The target was phosphopantothenoylcysteine synthetase from Streptococcus.

Target sequence: MKILITSGGTTEKIDAVRGITNHSTGYLGKEIAELFLAKGHQVTLVTTKTAVKPEPKENLKITEITNVESLLKKMEPLVKEHDVLIHSMAVSDYTPIYMTDFAELEDTEDLAQFLHKSNTESKISSASDYQVLFLKKHRRSLASSNNGILIFN

Starting minibinder sequence: EEDPDADPPSRDRRRVRVFLFVRDRDGVDRRFRGVVSFFIPAGRRRGRRRLAQFLLDIVESFR

Predicted structure:
Amino acid sequence: MKILITSGGTTEKIDAVRGITNHSTGYLGKEIAELFLAKGHQVTLVTTKTAVKPEPKENLKITEITNVESLLKKMEPLVKEHDVLIHSMAVSDYTPIYMTDFAELEDTEDLAQFLHKSNTESKISSASDYQVLFLKKHRRSLASSNNGILIFN
Amino acid sequence: EEDPDADPPSRDRRRVRVFLFVRDRDGVDRRFRGVVSFFIPAGRRRGRRRLAQFLLDIVESFR
């Protein structure tokens, strides 16, 4: 059978140098993949750069992703091409949109304006002891009853 | 080499969640919705092996 496995954990960028990572080494996904490979199944492993991986094999394909957006883009065609999905990846529910010093919040009368801000590619500097990170829930869920993708919100 | 503790230990007894989805051969979607939830300390090899074997057994039953 053709087996699709997700493993590891996503990283959502805060800025050019920092991110929020859902910690997972990928050992569970690796062990699942190894058992299915040993039984002669074809395995596609969707994982991250730092996750542990099986040794290369002819019946193994490895595809790398970083964040939820890249995961969803890769998974959409892959779920249509496989017989089984085993979803073991630790996936972020939220992504950073804006980080700033708490002092900016104190100077702001309408906090809702921060919901429309976004970080630039520049490194965020700190002028106070406290910073605030605004997070937004991922809008995309590739849930489809006909495609077999499960929604995890 | 085995990773003895992949995830930080927690007093909250975090569950490992794995979702299994199986599609049949004739193109009719048969959804196997399984929330496989275990109270397993993070990074335990024995728990991972048991879960991996359980998933293999289920999938092999569909052939």

All structures and binding outcomes described here were computed, not measured.

## Mutant 1: F19L/A52E

F19L/A52E was predicted to impair binding, so the starting design remained the parent. On the binder's first strand, Leu19 kept the backbone hydrogen bond to target His87 but lost the ring's packing against target Phe152. In the binder's helix, Ala52 had rested on target Ile32, whereas Glu52 lay against target Glu31. Repulsion between the two acids was a plausible cost, though neither swap was tested alone.

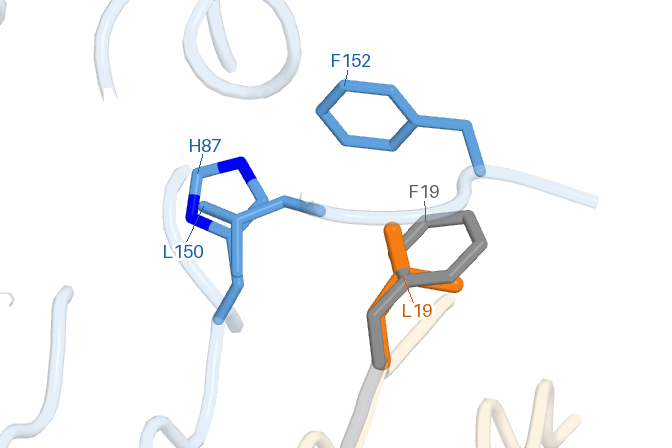
F19L is shown with the old side chain in gray, the new one in orange, and target His87, Leu150 and Phe152 in blue. These views use one predicted model apiece and draw its polar contacts as dashes; the text counts only contacts that most of the models share.

## Mutant 2: L51E/E60K

Predicted affinity decreased sharply with L51E/E60K. In the parent's helix, Leu51 packed against target Leu28 and Glu60 hydrogen-bonded to target His41. The mutant could not be placed reliably, so it was only an inference that charging a hydrophobic contact, or replacing a hydrogen-bond acceptor with lysine, did the damage.

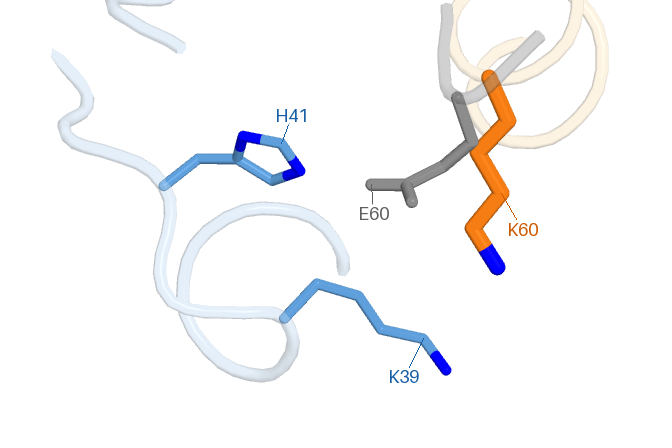
E60K is shown beside target Lys39 and His41.

## Mutant 3: F21Y/L56P

With F21Y/L56P, the modelled interface deteriorated severely. The binder's first strand slipped along the target: Tyr21 paired its backbone with target Asp83 instead of Leu85, and binder Phe19 moved from target His87 to Leu85. Pro56 still met target Leu35, Phe36 and Lys39, but proline lacks the amide hydrogen that a helix relies on. Either swap could have prompted the shift.

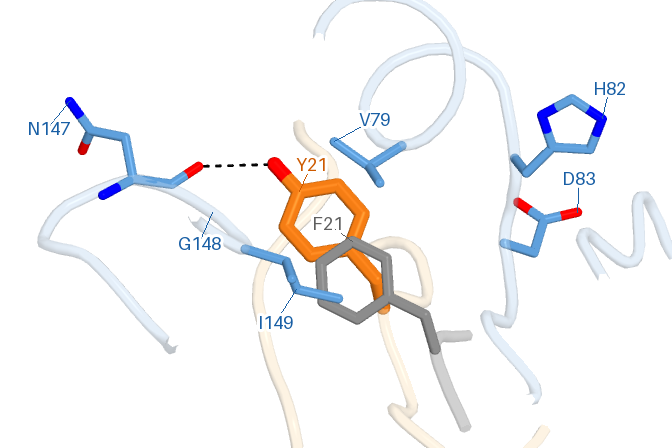
F21Y is shown near target Asp83, Gly148 and Ile149, with the old binder laid onto the new pose.

## Mutant 4: F19R/R63Q

F19R/R63Q was predicted to improve binding, and this mutant became the parent. Arg19 preserved the backbone pairing with target His87 and added a side-chain hydrogen bond to it, suggesting that a polar partner could stand in for aromatic packing. At the binder's C-terminus, Gln63 settled against target Met1, which Arg63 had only grazed. Binder Val22 lost its contact with target Val84, and the net gain could not be assigned to either swap.

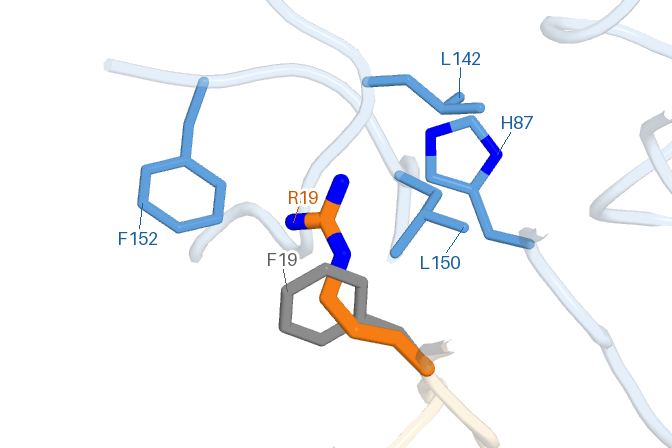
F19R is shown with target His87, Leu142, Leu150 and Phe152.

## Mutant 5: R23W/E60W

R23W/E60W caused a large decrease in predicted affinity. On the first strand, Arg23 had donated hydrogen bonds to the backbone of target Val79 and His82. Trp23 kept the strand pairing with target Asp83 but exchanged those bonds for packing against target Val79, Val84 and Leu85. Trp60, meanwhile, lost the link to target His41. The added hydrophobic contact apparently did not repay the polar losses.

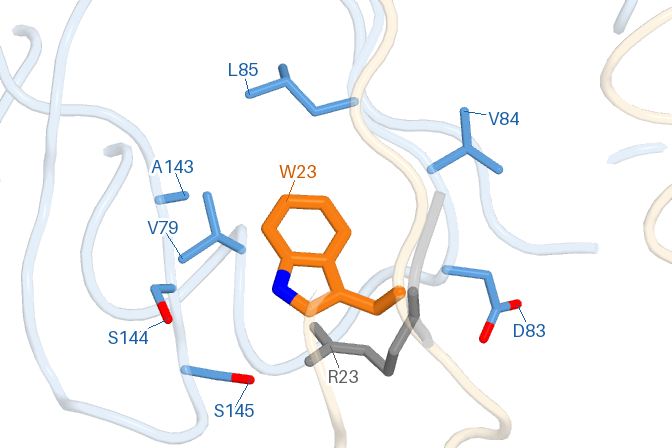
R23W is shown among target residues including Val79, Asp83, Val84 and Leu85.

## Mutant 6: S37T/A52L

The modelled interface improved with S37T/A52L, and both swaps were carried forward. Where Ala52 had reached only target Ile32, Leu52 spread across Leu28, Glu31, Ile32 and Leu35 of the target helix. Packing against target Leu28 also passed from binder Leu51 to Val16 and Ile40. Position 37, on the second strand, made no lasting contact before or after, so fuller coverage of this largely hydrophobic face was the likelier explanation, though it was not isolated.

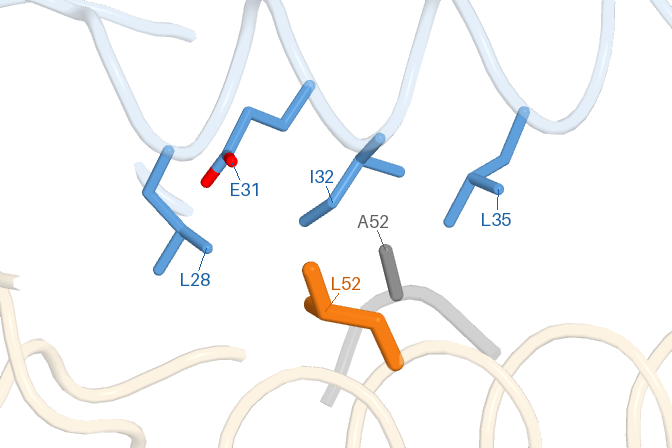
A52L is shown against target Leu28, Glu31, Ile32 and Leu35.

## Mutant 7: F32S/R49F

F32S/R49F was predicted to impair binding greatly. From the second strand, Phe32 had covered target Val79, Asp83, Val84 and Leu85, while the small, polar Ser32 merely brushed target Ile149. In the helix, Phe49 lost the faint contact that Arg49 had made with target Leu35. Uncovering the patch around target Val79 seemed the more serious change.

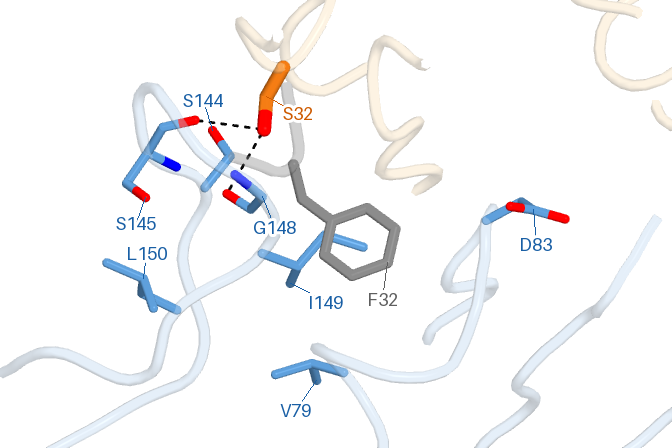
F32S is shown near target residues including Val79, Asp83 and Ile149.

## Mutant 8: R17Y/L52Y/E60F

Predicted affinity fell steeply for R17Y/L52Y/E60F, and no dependable pose emerged. In the parent, Arg17 only skimmed target His87 and Ser88, Leu52 fitted against the target helix, and Glu60 bonded to target His41. Tyrosine may have been too bulky at 52, and phenylalanine could not replace glutamate's hydrogen bond, but the effects could not be separated.

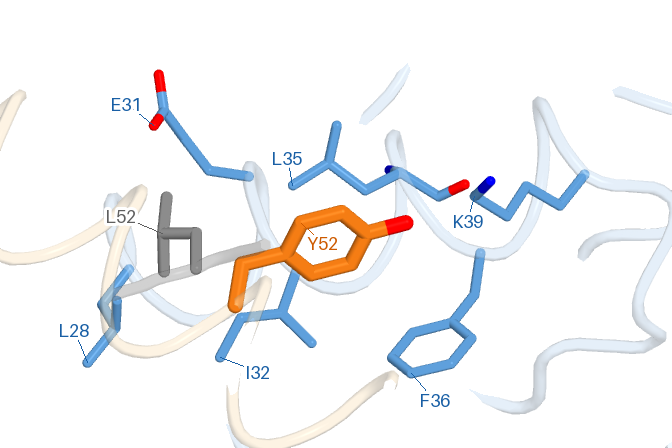
L52Y is shown with target residues including Leu28, Glu31, Ile32 and Leu35.

## Mutant 9: L56V/E60W

L56V/E60W made the modelled interface deteriorate markedly. Val56 retained leucine's contacts with target Phe36 and Lys39 and added target Leu35, while Trp60 leaned on target His41 without hydrogen-bonding to it. Since the packing survived, the missing bond or valine's weaker preference for helices may have been responsible.

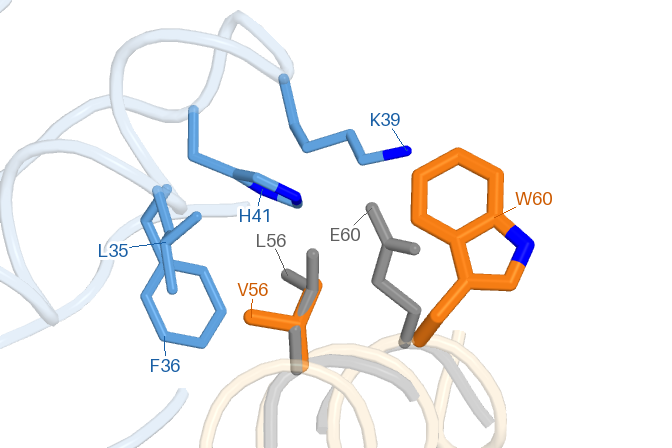
L56V/E60W is shown with target Leu35, Phe36, Lys39 and His41.

## Mutant 10: R25Y/F32L/G43K

Predicted affinity increased with R25Y/F32L/G43K, which became the parent. In a binder loop, Tyr25 formed a hydrogen bond to target Asp83, where Arg25 had found no stable partner. Leu32 covered less than phenylalanine had but, unlike serine, held on to target Val79. Loop position 43 had no persistent contact as either glycine or lysine. The new bond was a reasonable source of the gain, although the swaps arrived together.

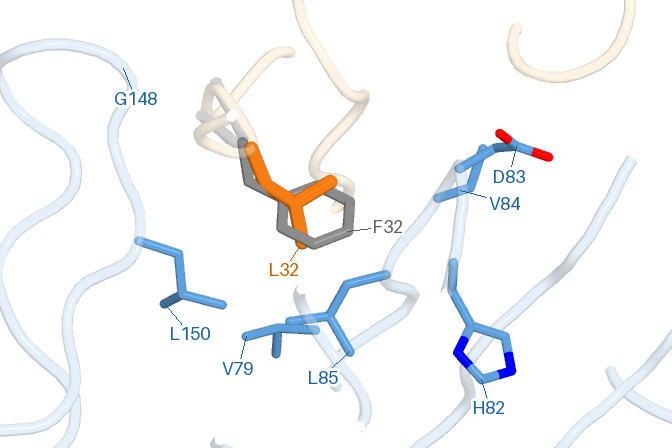
F32L is shown near target residues including Val79, Asp83, Val84 and Leu85.

## Mutant 11: D12P/E60R

D12P/E60R was predicted to impair binding substantially. Loop position 12 did not engage the target in either form. Arg60 lost both the hydrogen bond and the packing that glutamate had made with target His41, and binder Tyr25 lost its bond to target Asp83. This again suggested a preference for glutamate at 60, though proline might have altered the binder's shape.

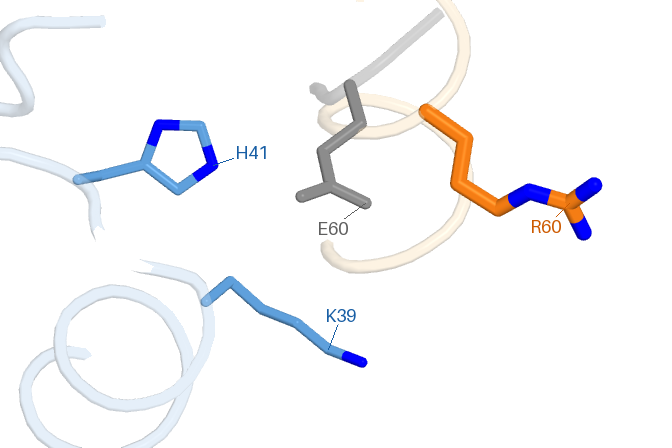
E60R is shown beside target Lys39 and His41.

## Mutant 12: R31A/I40L/I58P

The modelled interface deteriorated drastically with R31A/I40L/I58P, leaving no trustworthy pose. The parent's Arg31, in a loop, had packed against target Ile149, and its Ile40, on the second strand, against target Leu28. Ile58 had no consistent target contact, but a proline there could have distorted the helix that presented Leu56, Val59 and Glu60.

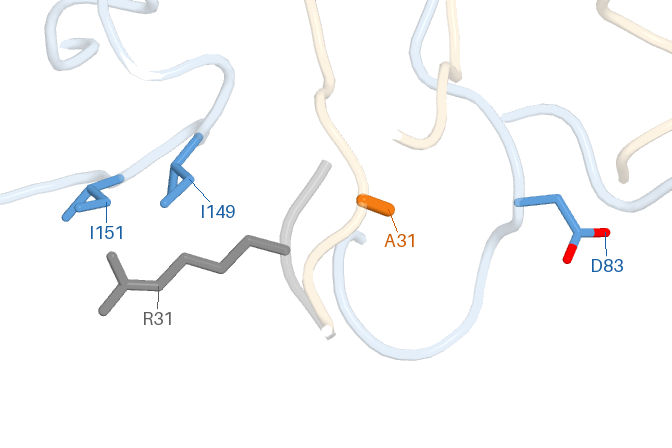
R31A is shown near target Asp83, Ile149 and Ile151, with the mutant laid onto the parent's pose.

## Mutant 13: R31A/A42P

For R31A/A42P, the decrease in predicted affinity was large. Ala31 gave up the packing against target Ile149 for a glancing contact with Gly148, and Pro42 lost alanine's light touch on target Tyr27. The binder shifted, and its Arg23 stopped packing against target Asp83. Either the shortened side chain or the stiffened loop could have unsettled it.

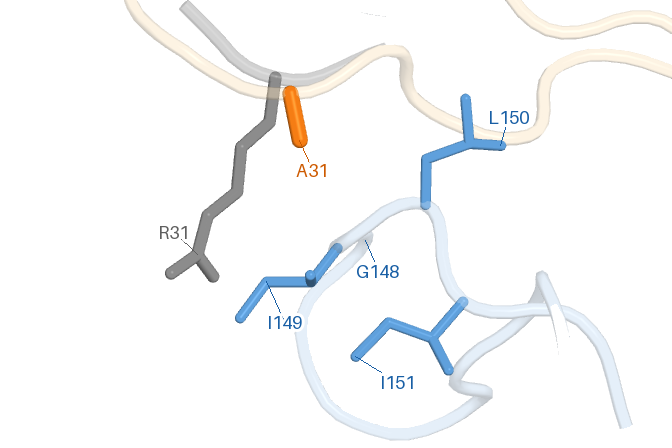
R31A is shown with target Gly148, Ile149, Leu150 and Ile151.

## Mutant 14: S10A/F62A

S10A/F62A was predicted to impair binding severely. Loop position 10 made no sustained contact in either form, and Phe62, near the end of the helix, had only grazed target Met1 before alanine removed that contact. Elsewhere, packing around target Leu28 rearranged and binder Glu60 stopped packing against target His41. These modest changes did not explain so large a loss.

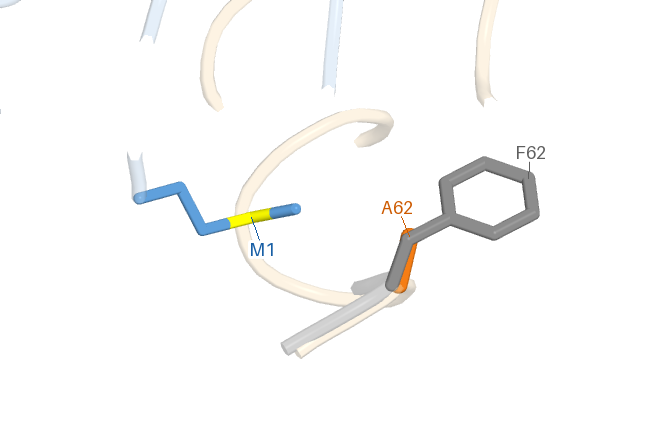
F62A is shown beside target Met1.

## Mutant 15: I40L/I58P/E60R

Predicted affinity dropped far below the parent's with I40L/I58P/E60R, and the mutant had no reliable placement. The swaps altered the contact with target Leu28, put proline in the binder's helix and removed the acidic partner of target His41. Each had already appeared in an unfavorable combination, so none could be singled out.

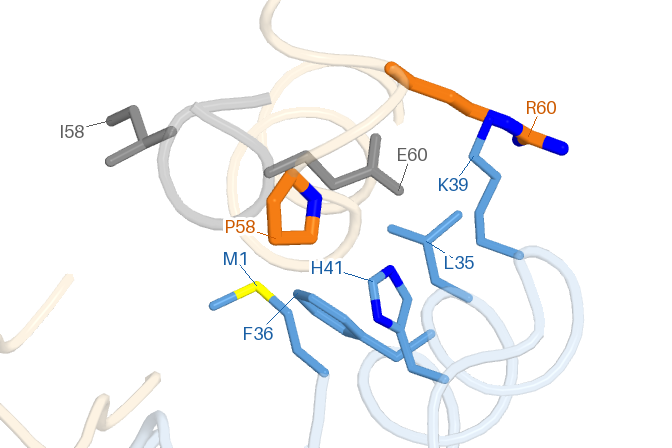
I58P/E60R is shown near target Met1, Phe36, Lys39 and His41, with the mutant laid onto the parent's pose.

## Mutant 16: Y25R/R31K/E60R

With Y25R/R31K/E60R, the modelled interface deteriorated greatly, and the pose was too uncertain to interpret. The parent's Tyr25 and Glu60 had hydrogen-bonded to target Asp83 and His41, respectively, while Arg31 lay against target Ile149. Earlier parents had tolerated Arg25, which cast more suspicion on the other swaps.

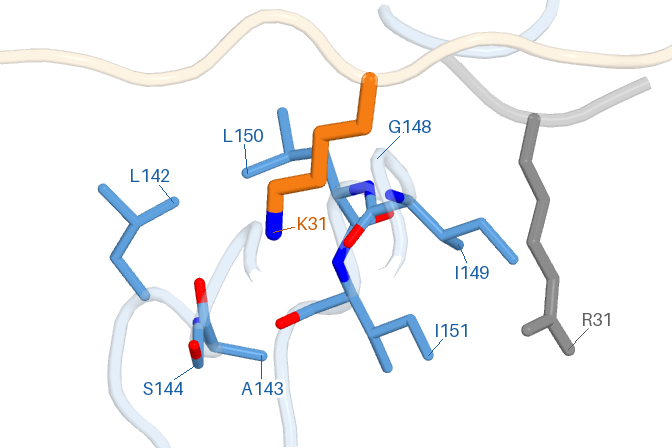
R31K is shown near target Gly148, Ile149 and Ile151, with the mutant laid onto the parent's pose.

## The best design and the target's preferences

Mutant 10 was the best overall. It carried F19R/R25Y/F32L/S37T/G43K/A52L/R63Q, had a confidently modelled interface, and was predicted to bind far better than the starting design.

Final sequence: EEDPDADPPSRDRRRVRVRLFVRDYDGVDRRLRGVVTFFIPAKRRRGRRRLLQFLLDIVESFQ

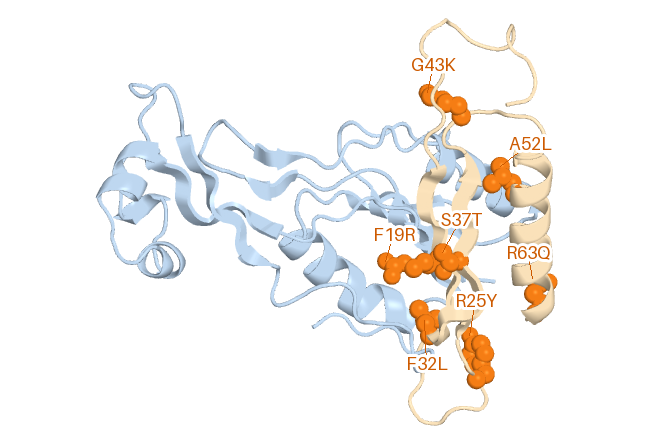
The final complex is shown with the target in pale blue, the binder in pale orange, and side chains that differ from the start as orange spheres.

The predictions favored a binder strand paired with the target's backbone, with binder positions 19, 21 and 23 opposite target His87, Leu85 and Asp83. Hydrogen-bond donors suited this edge: Arg19 for target His87, Arg23 for the backbone of target Val79 and His82, and Tyr25 for target Asp83. Nearby, the better designs kept Phe21 against target Leu85, Arg31 against target Ile149, and leucine or phenylalanine at 32 against target Val79.

On the binder's helix, they favored hydrophobic side chains at Leu52, Leu55, Leu56 and Val59, covering target Ile32, Leu35, Phe36, Val84 and Ile86. Polar contacts flanked this patch, with binder Arg44 and Arg48 forming salt bridges to target Glu31, and binder Glu60 bonding to target His41.

The predictions disfavored proline in the helix, acids at 51 or 52, tyrosine at 52, small residues at 31, 32 or 62, and every replacement tried for Glu60. Because every mutant combined swaps, these preferences for individual positions remained inferences.